# Fitting a nanobody to a bacterial DUF86 protein

A helical surface that mixes hydrocarbon with charge poses two problems for a binder. Its leucines and isoleucines can be shielded from water, but burying the neighbouring arginines, lysines and aspartates costs energy unless they find polar partners. This site on a bacterial DUF86 domain-containing protein had that mixture, with a short loop at its edge.

Target sequence: MLSPEDAVRLRHMLEATEKAMTFSKNRTRADLDTDEQLTLALTRLLEIIGEAAAAVSESVRNQDTGISWRAIIGTRNRLIHGYFDVDKDIIWKIISQDLPHLLAELRRRLA

Starting nanobody: DVQLVESGGGLVQPGGSLRLSCAASGRTFSIYTMGWFRQAPGKEREFVVAIDWDGYTDDAVSLEGRFTISRDNAKNTVYLQINSLRPEDTAVYYCASLSKIYVSDPSNPNSYGYWGQGTLVTVSS

Co-folded model of the target and the binder:
Amino acid sequence: MLSPEDAVRLRHMLEATEKAMTFSKNRTRADLDTDEQLTLALTRLLEIIGEAAAAVSESVRNQDTGISWRAIIGTRNRLIHGYFDVDKDIIWKIISQDLPHLLAELRRRLA
Amino acid sequence: DVQLVESGGGLVQPGGSLRLSCAASGRTFSIYTMGWFRQAPGKEREFVVAIDWDGYTDDAVSLEGRFTISRDNAKNTVYLQINSLRPEDTAVYYCASLSKIYVSDPSNPNSYGYWGQGTLVTVSS
């Protein structure tokens, strides 16, 4: 059972995930090369997801093996120190291949 | 498109060692989890070891630490060092790339989206 504080952090992750998927709908990897506003928005949303994940209690993270907490938090840490060209491939991969599944997992936990 | 090519398999004696390589092309894999699996004849694919993008490794407890994974991101290559080889290590060894790093179990082959063709390791005297 989630504490109220952990539920809030999961909800922050969920909302940022939904926004990132909305902003990237009908977009492509190439759009990150030409649309700086999109790139910055998606980058910030991935940072928000990682920041919220880091704030989830250690006991919840240790018990929940269906979410790769280390990968989510680690990605945020890399984004704040990386260059945009390298980060655009990472950003797009996570948006397109990871977030749809994370969304499903977060919804299930908050149901 | 993404391609994973294993190499380094062959015939070795019991107690010997072998180093397998997995060269990736079509993209840079520095942000992906990479894993090694093996499949003996008539058996299901078995998890051996995985390495995360940050160097964290996860290995099958039953293999007693005889299998060591490493990666060289500059060469886009993953390695598997196999020590103290036993006849039961005879199998086709597969390199794989984990496609969903946020919601994944590296020990589950269904988590992996890209697979190599495999390289055969035969342990016999």

Every structure and binding outcome here was computed, and nothing was measured. Numbering runs sequentially along each chain and follows no antibody scheme.

Initially, the nanobody's first binding loop, CDR1, lay against target Ile90 and Lys93, while CDR2 met Arg70, Gly74 and Arg78. CDR3 spanned the target's Ser68 loop and the helices carrying Ile72 and Asp98. Each variant was made from the best design so far.

## p.Tyr56Phe/p.Ile101Arg

The p.Tyr56Phe/p.Ile101Arg variant was predicted to bind far worse and was dropped. Binder Tyr56 had rested on target Arg70, while the Ile101 backbone hydrogen-bonded to target Ser68 and Asp98. The variant could not be placed reliably, leaving it unclear whether the lost hydroxyl or the added charge mattered more.

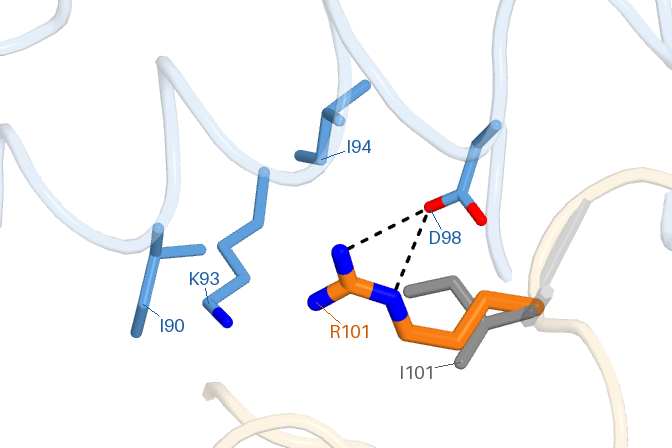
The p.Ile101Arg substitution, old side chain gray and new orange, with target Ile90, Lys93, Ile94 and Asp98 in blue. Here and below, any dashes link polar atoms that lie close in one sampled model; the discussion ignores those that don't recur across predictions.

## p.Lys100Leu

In CDR3, p.Lys100Leu was predicted to boost binding and was carried forward. Lysine had packed against target His101, whereas leucine also reached Gln97 and Asp98. Even polar residues offer carbon surfaces, and a branched, uncharged side chain probably fitted this stretch of helix more closely.

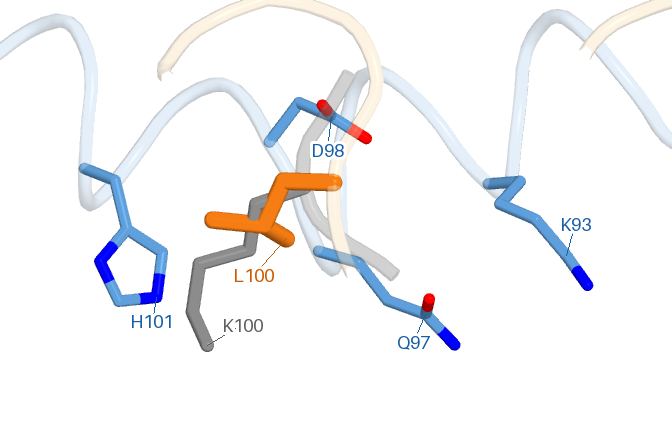
The p.Lys100Leu substitution beside target Gln97, Asp98 and His101.

## p.Tyr102Asp

Predicted binding diminished sharply with p.Tyr102Asp, which was discarded. The binder's tyrosine had nestled among target Ala71, Ile72, Ile94, Asp98 and Leu99 and hydrogen-bonded to Thr75. No dependable complex emerged with aspartate, whose short, charged side chain seemed ill suited to a mostly nonpolar pocket already bordered by an acid.

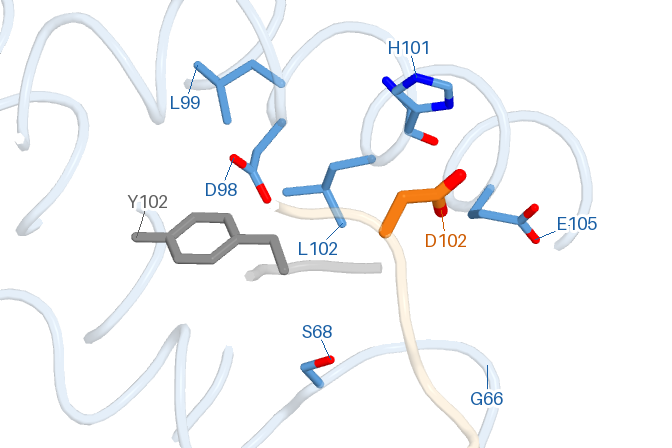
The p.Tyr102Asp variant overlaid on the earlier pose, with target Ser68, Asp98 and Leu99.

## p.Leu100Gly

With p.Leu100Gly, the nanobody was predicted to bind much worse, so leucine stayed. Glycine had no side chain to cover target Gln97, Asp98 and His101, and it may also have loosened CDR3. The modelled arrangement was too uncertain to distinguish these explanations.

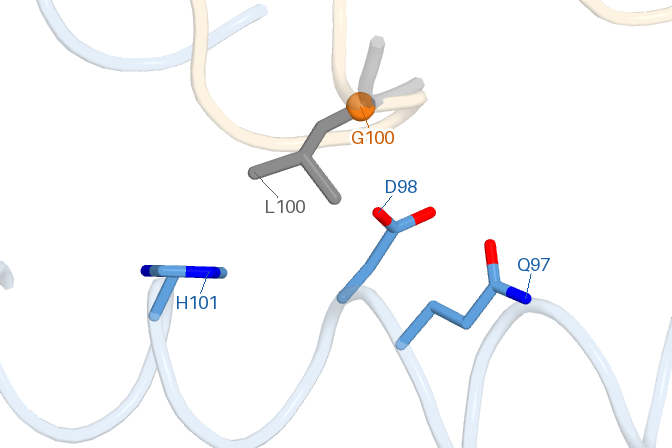
The p.Leu100Gly substitution with target Gln97, Asp98 and His101.

## p.Ile101Val/p.Ser104Asp

The pair p.Ile101Val/p.Ser104Asp was predicted to diminish binding greatly and was rejected. The binder's Ile101 backbone had hydrogen-bonded to target Ser68 and Asp98, and its Ser104 to target Gly66 and Ser68. Valine removed a carbon and aspartate added a charge, but without a trustworthy structure neither could be singled out.

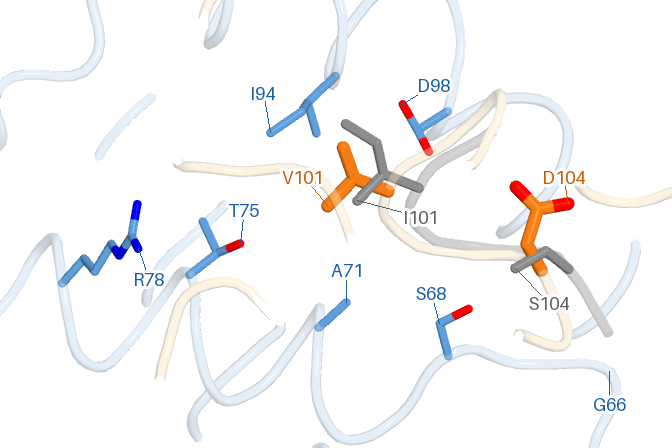
The p.Ile101Val/p.Ser104Asp pair with target Gly66, Ser68, Ile94 and Asp98.

## p.Ser99Lys/p.Ser104Asn

The p.Ser99Lys/p.Ser104Asn variant was predicted to bind better and became the best design so far. Binder Ser99 had lacked a steady partner in the preceding design, and lysine only grazed target Lys93. Binder Asn104 kept hydrogen bonds to target Gly66 and Ser68, though a backbone bond to Ser68 disappeared.

Nearby, binder Tyr102 also gave up a bond to target Ser68 and gained packing against target Leu102. These small shifts did not clearly explain the improvement.

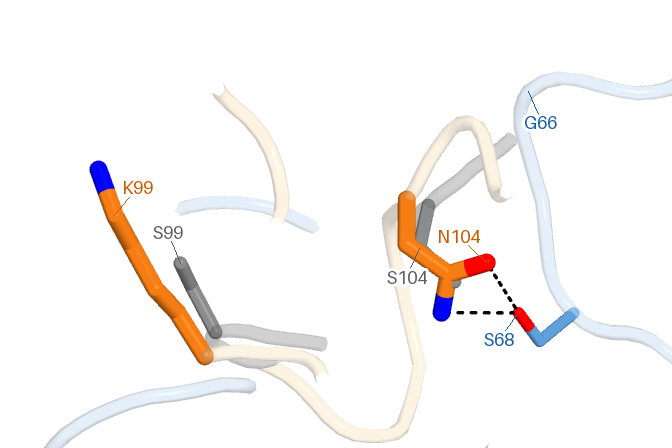
The p.Ser99Lys/p.Ser104Asn pair with target Gly66 and Ser68.

## p.Tyr102Glu/p.Asn104Ser

Combining p.Tyr102Glu/p.Asn104Ser was predicted to diminish binding severely, and neither was kept. No credible binding geometry remained. Serine had been workable at binder position 104 before, so suspicion fell on putting a carboxylate where tyrosine had met target Ile72, Ile94 and Leu99, although the pair did not isolate it.

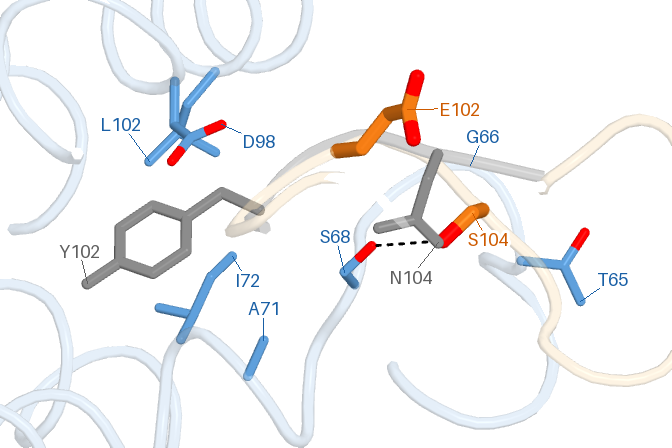
The p.Tyr102Glu/p.Asn104Ser pair with target Gly66, Ser68, Ile72 and Asp98.

## p.Tyr102Leu/p.Asn104Ser

The p.Tyr102Leu/p.Asn104Ser variant was predicted to bind worse and was set aside. Leucine preserved backbone bonds to target Ser68 and Asp98 and packing on Ala71, Ile72 and Ile94, but missed target Thr75, Leu99 and Leu102. It apparently had suitable chemistry with too little reach. Binder Ser104 also lacked asparagine's backbone bond to target Gly66, which may have contributed.

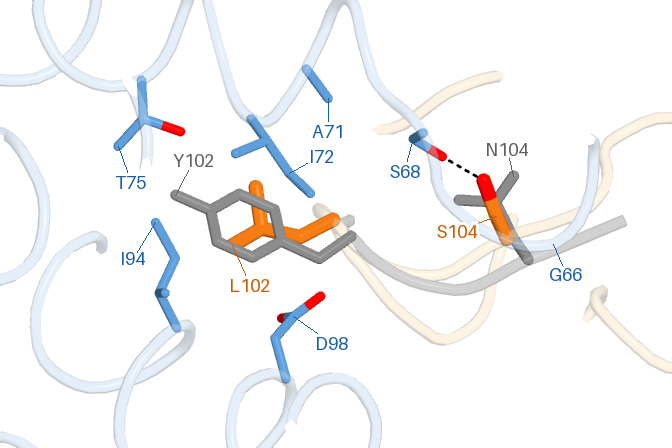
The p.Tyr102Leu/p.Asn104Ser pair with target Ser68, Ile72, Thr75 and Ile94.

## p.Tyr102Lys

On its own, p.Tyr102Lys was predicted to diminish binding heavily, and tyrosine remained. The variant's placement was unreliable. Lysine could in principle pair with target Asp98, but a flexible, charged chain was probably a poor replacement for a ring lying against target Ile72 and Ile94.

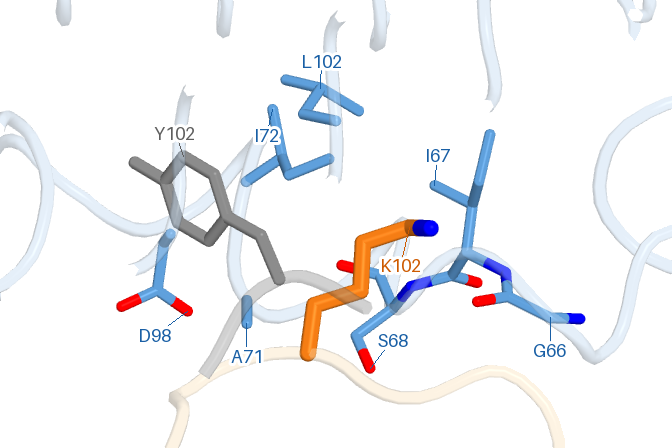
The p.Tyr102Lys variant overlaid on the earlier pose, with target Ala71, Ile72 and Asp98.

## p.Tyr102Ser

Far worse binding was predicted for p.Tyr102Ser, which went no further. Serine retained a hydroxyl but presumably could neither fill tyrosine's space nor reach target Thr75. No convincing complex was available to check that reading.

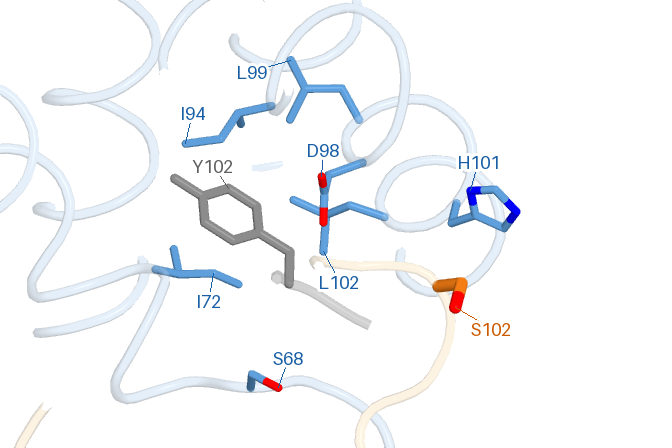
The p.Tyr102Ser variant overlaid on the earlier pose, with target Ile72, Ile94 and Leu99.

## p.Lys99Ile/p.Leu100Pro

Together, p.Lys99Ile/p.Leu100Pro were predicted to diminish binding greatly and were discarded. Binder Ile99 gained a backbone bond to target Lys93 and packing on Gln97. Proline kept contact with target His101 but lost leucine's contacts with Gln97 and Asp98. Its constrained backbone may have strained CDR3, though either substitution could have contributed.

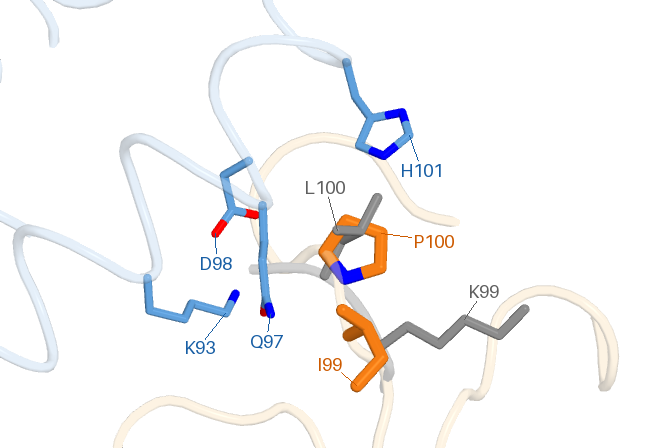
The p.Lys99Ile/p.Leu100Pro pair with target Lys93, Gln97, Asp98 and His101.

## p.Ile31Glu

The CDR1 variant p.Ile31Glu was predicted to bind worse and was not retained. Both side chains packed on target Ile90, a nonpolar neighbour that probably suited glutamate less. Contacts also changed in CDR3: binder Ile101 stopped packing on target Asp98, and binder Tyr102 lost its hydrogen bond to target Thr75 and its contact with target Leu102.

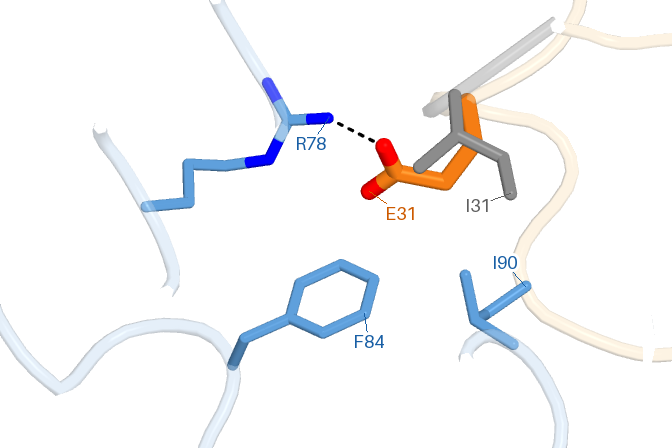
The p.Ile31Glu substitution with target Arg78, Phe84 and Ile90.

## p.Val103Phe

The p.Val103Phe substitution was predicted to diminish binding sharply, so valine stayed. This CDR3 residue had sat against target His101, Leu102 and Glu105. A phenyl ring may have been too bulky there, but the variant's position was too uncertain to demonstrate a clash.

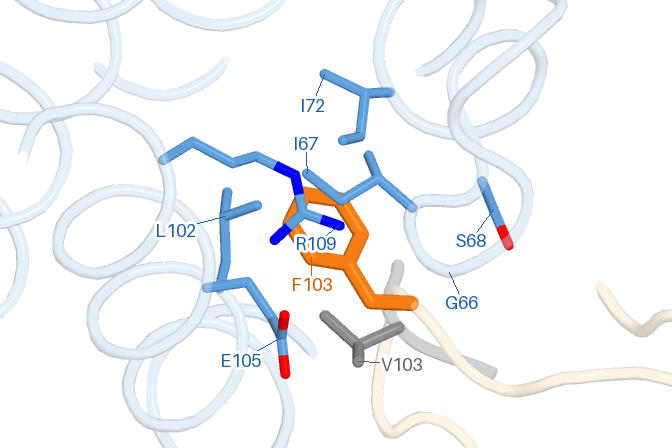
The p.Val103Phe variant overlaid on the earlier pose, with target Ile67, Leu102 and Glu105.

## p.Arg27His/p.Tyr102Trp

Predicted binding was essentially unchanged by p.Arg27His/p.Tyr102Trp, so the best design so far stood. Tryptophan preserved tyrosine's hydrogen bonds and extended its packing to target Leu46 and Ile49. In CDR1, histidine lost the salt bridge between binder Arg27 and target Asp89. A gain may have offset a loss, or both substitutions may have mattered little.

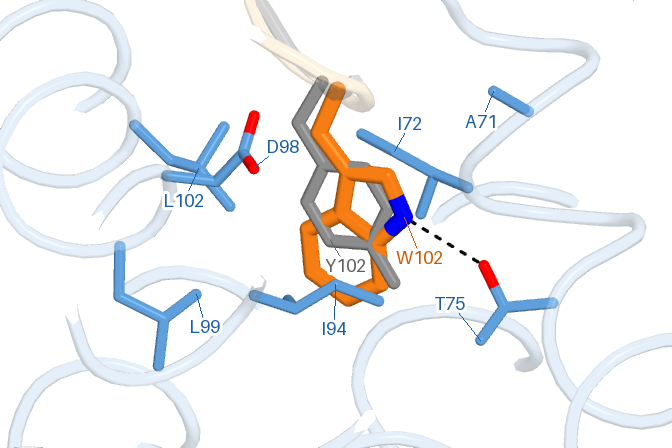
The p.Tyr102Trp substitution among target Ile72, Thr75, Ile94 and Leu99.

## p.Tyr32Trp/p.Trp53Val

The p.Tyr32Trp/p.Trp53Val pair was predicted to boost binding, and both were carried forward. In CDR1, Tyr32 had touched target Lys93, whereas tryptophan lay against Arg78 and Ile90. In CDR2, Val53 kept contact with target Arg78 but gave up Gly74.

Binder Phe29 also settled onto target Asp89, Ile90 and Lys93. In exchange, binder Ile31 left target Ile90, binder Ile101 lost packing on target Asp98, and binder Tyr102 lost its hydrogen bond to target Thr75. Shifting bulk between the loops may have let CDR1 sit more snugly, but neither substitution was tested alone.

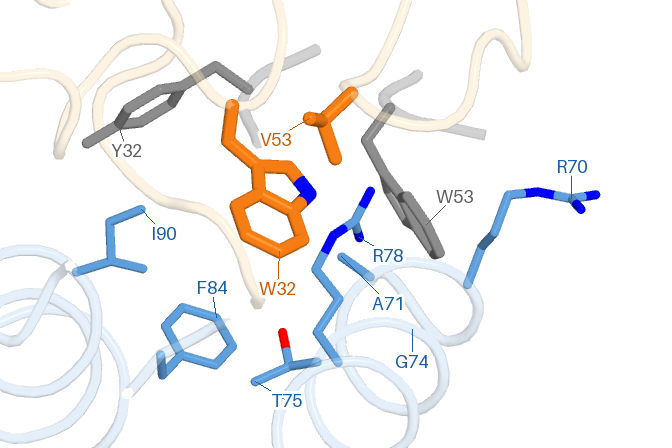
The p.Tyr32Trp/p.Trp53Val pair with target Gly74, Arg78 and Ile90.

## p.Tyr102Phe/p.Asn104Ser

The p.Tyr102Phe/p.Asn104Ser variant was predicted to bind far worse and was dropped. Phenylalanine stayed in the pocket but lost target Ala71 and Leu102, while serine made a backbone bond to target Ser68. Binder Phe29 lost its packing as well. Tyrosine's hydrogen bond to target Thr75 was already absent, so that bond could not explain the large decline.

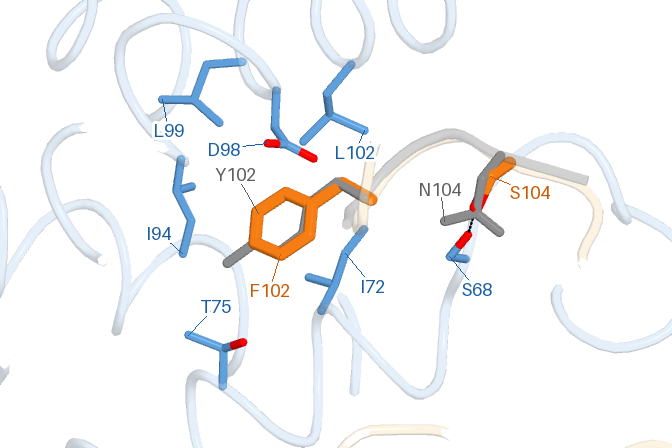
The p.Tyr102Phe/p.Asn104Ser pair with target Ser68, Ile72, Thr75 and Leu102.

## p.Ile101Leu/p.Asn104His

Worse binding was predicted for p.Ile101Leu/p.Asn104His, and neither was adopted. Leucine added contact with target Lys93. Histidine made a backbone bond to target Gly66 and packed on Ser68, both of which asparagine had by then only brushed. However, binder Phe29 left target Asp89, Ile90 and Lys93, perhaps outweighing the local gains.

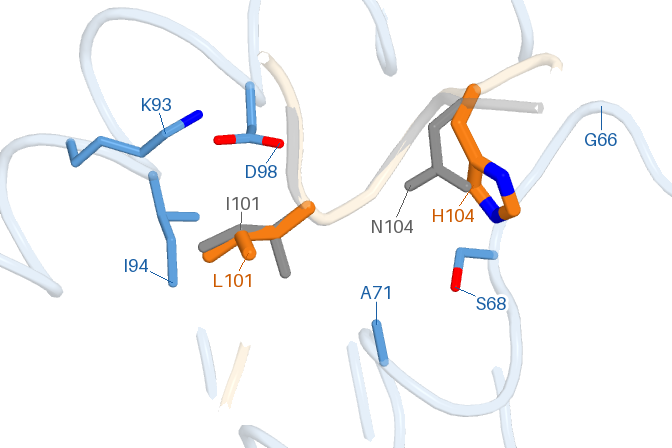
The p.Ile101Leu/p.Asn104His pair with target Gly66, Ser68, Lys93 and Ile94.

## p.Lys99Ser/p.Leu100His

The p.Lys99Ser/p.Leu100His combination was predicted to diminish binding and was rejected. Serine lost the backbone bond that binder Lys99 had come to make with target Lys93. Histidine hydrogen-bonded to target His101 but no longer covered Asp98. Binder Phe29 again disengaged, and renewed packing by binder Ile31 and Trp32 apparently did not compensate.

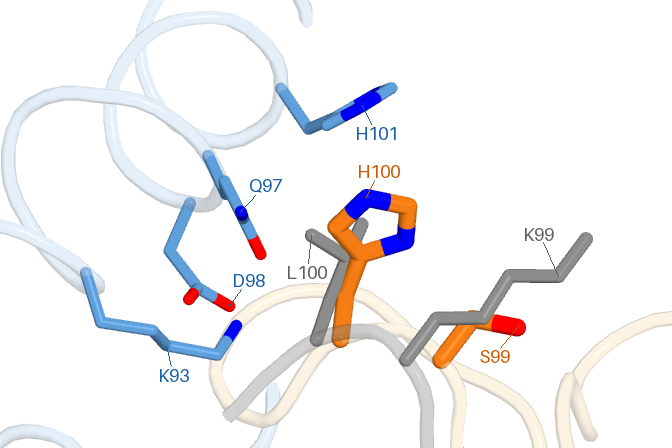
The p.Lys99Ser/p.Leu100His pair with target Lys93, Gln97, Asp98 and His101.

## The resulting design

The best design overall carried p.Tyr32Trp/p.Trp53Val/p.Ser99Lys/p.Lys100Leu/p.Ser104Asn. It was predicted to bind far better than the starting nanobody, with moderate confidence in the modelled interface.

Final sequence: DVQLVESGGGLVQPGGSLRLSCAASGRTFSIWTMGWFRQAPGKEREFVVAIDVDGYTDDAVSLEGRFTISRDNAKNTVYLQINSLRPEDTAVYYCASLKLIYVNDPSNPNSYGYWGQGTLVTVSS

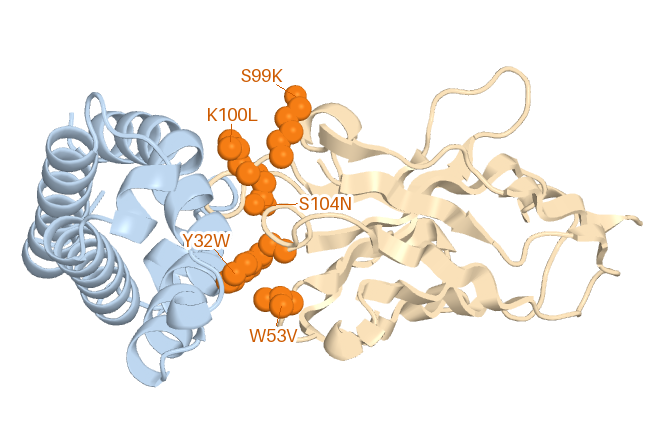
The whole final complex, target pale blue and binder pale orange, with side chains that differ from the start as orange spheres.

## What this target wants from a binder

The predictions favored a large aromatic residue at binder position 102, packed among target Ala71, Ile72, Thr75, Ile94, Leu99 and Leu102, with backbone bonds to Ser68 and Asp98. Tyrosine served, and tryptophan appeared tolerated. Charged residues and serine fared very poorly. Leucine and phenylalanine also fell short, although both came with p.Asn104Ser.

Around that anchor, the models favored binder Leu100 against target Gln97, Asp98 and His101, and a compact Val103 against target His101, Leu102 and Glu105. Glycine at 100 and phenylalanine at 103 were the clearest neighbouring changes to avoid. Proline or histidine at 100 and every replacement of binder Ile101 lost ground too, but only in pairs. Binder Lys99 and Asn104 were favored together, for unclear reasons.

Beyond CDR3, the preferred arrangement put the binder's aromatic Phe29 and Trp32 over target Ile90, with the smaller Val53 beside target Arg78, and isoleucine was favored over glutamate at binder position 31. Salt bridges joined binder Arg27 to target Asp89 and binder Asp54 to target Arg78. Overall, the predictions favored closely fitted, uncharged side chains on the nonpolar patches, with charges placed where an opposite charge could meet them.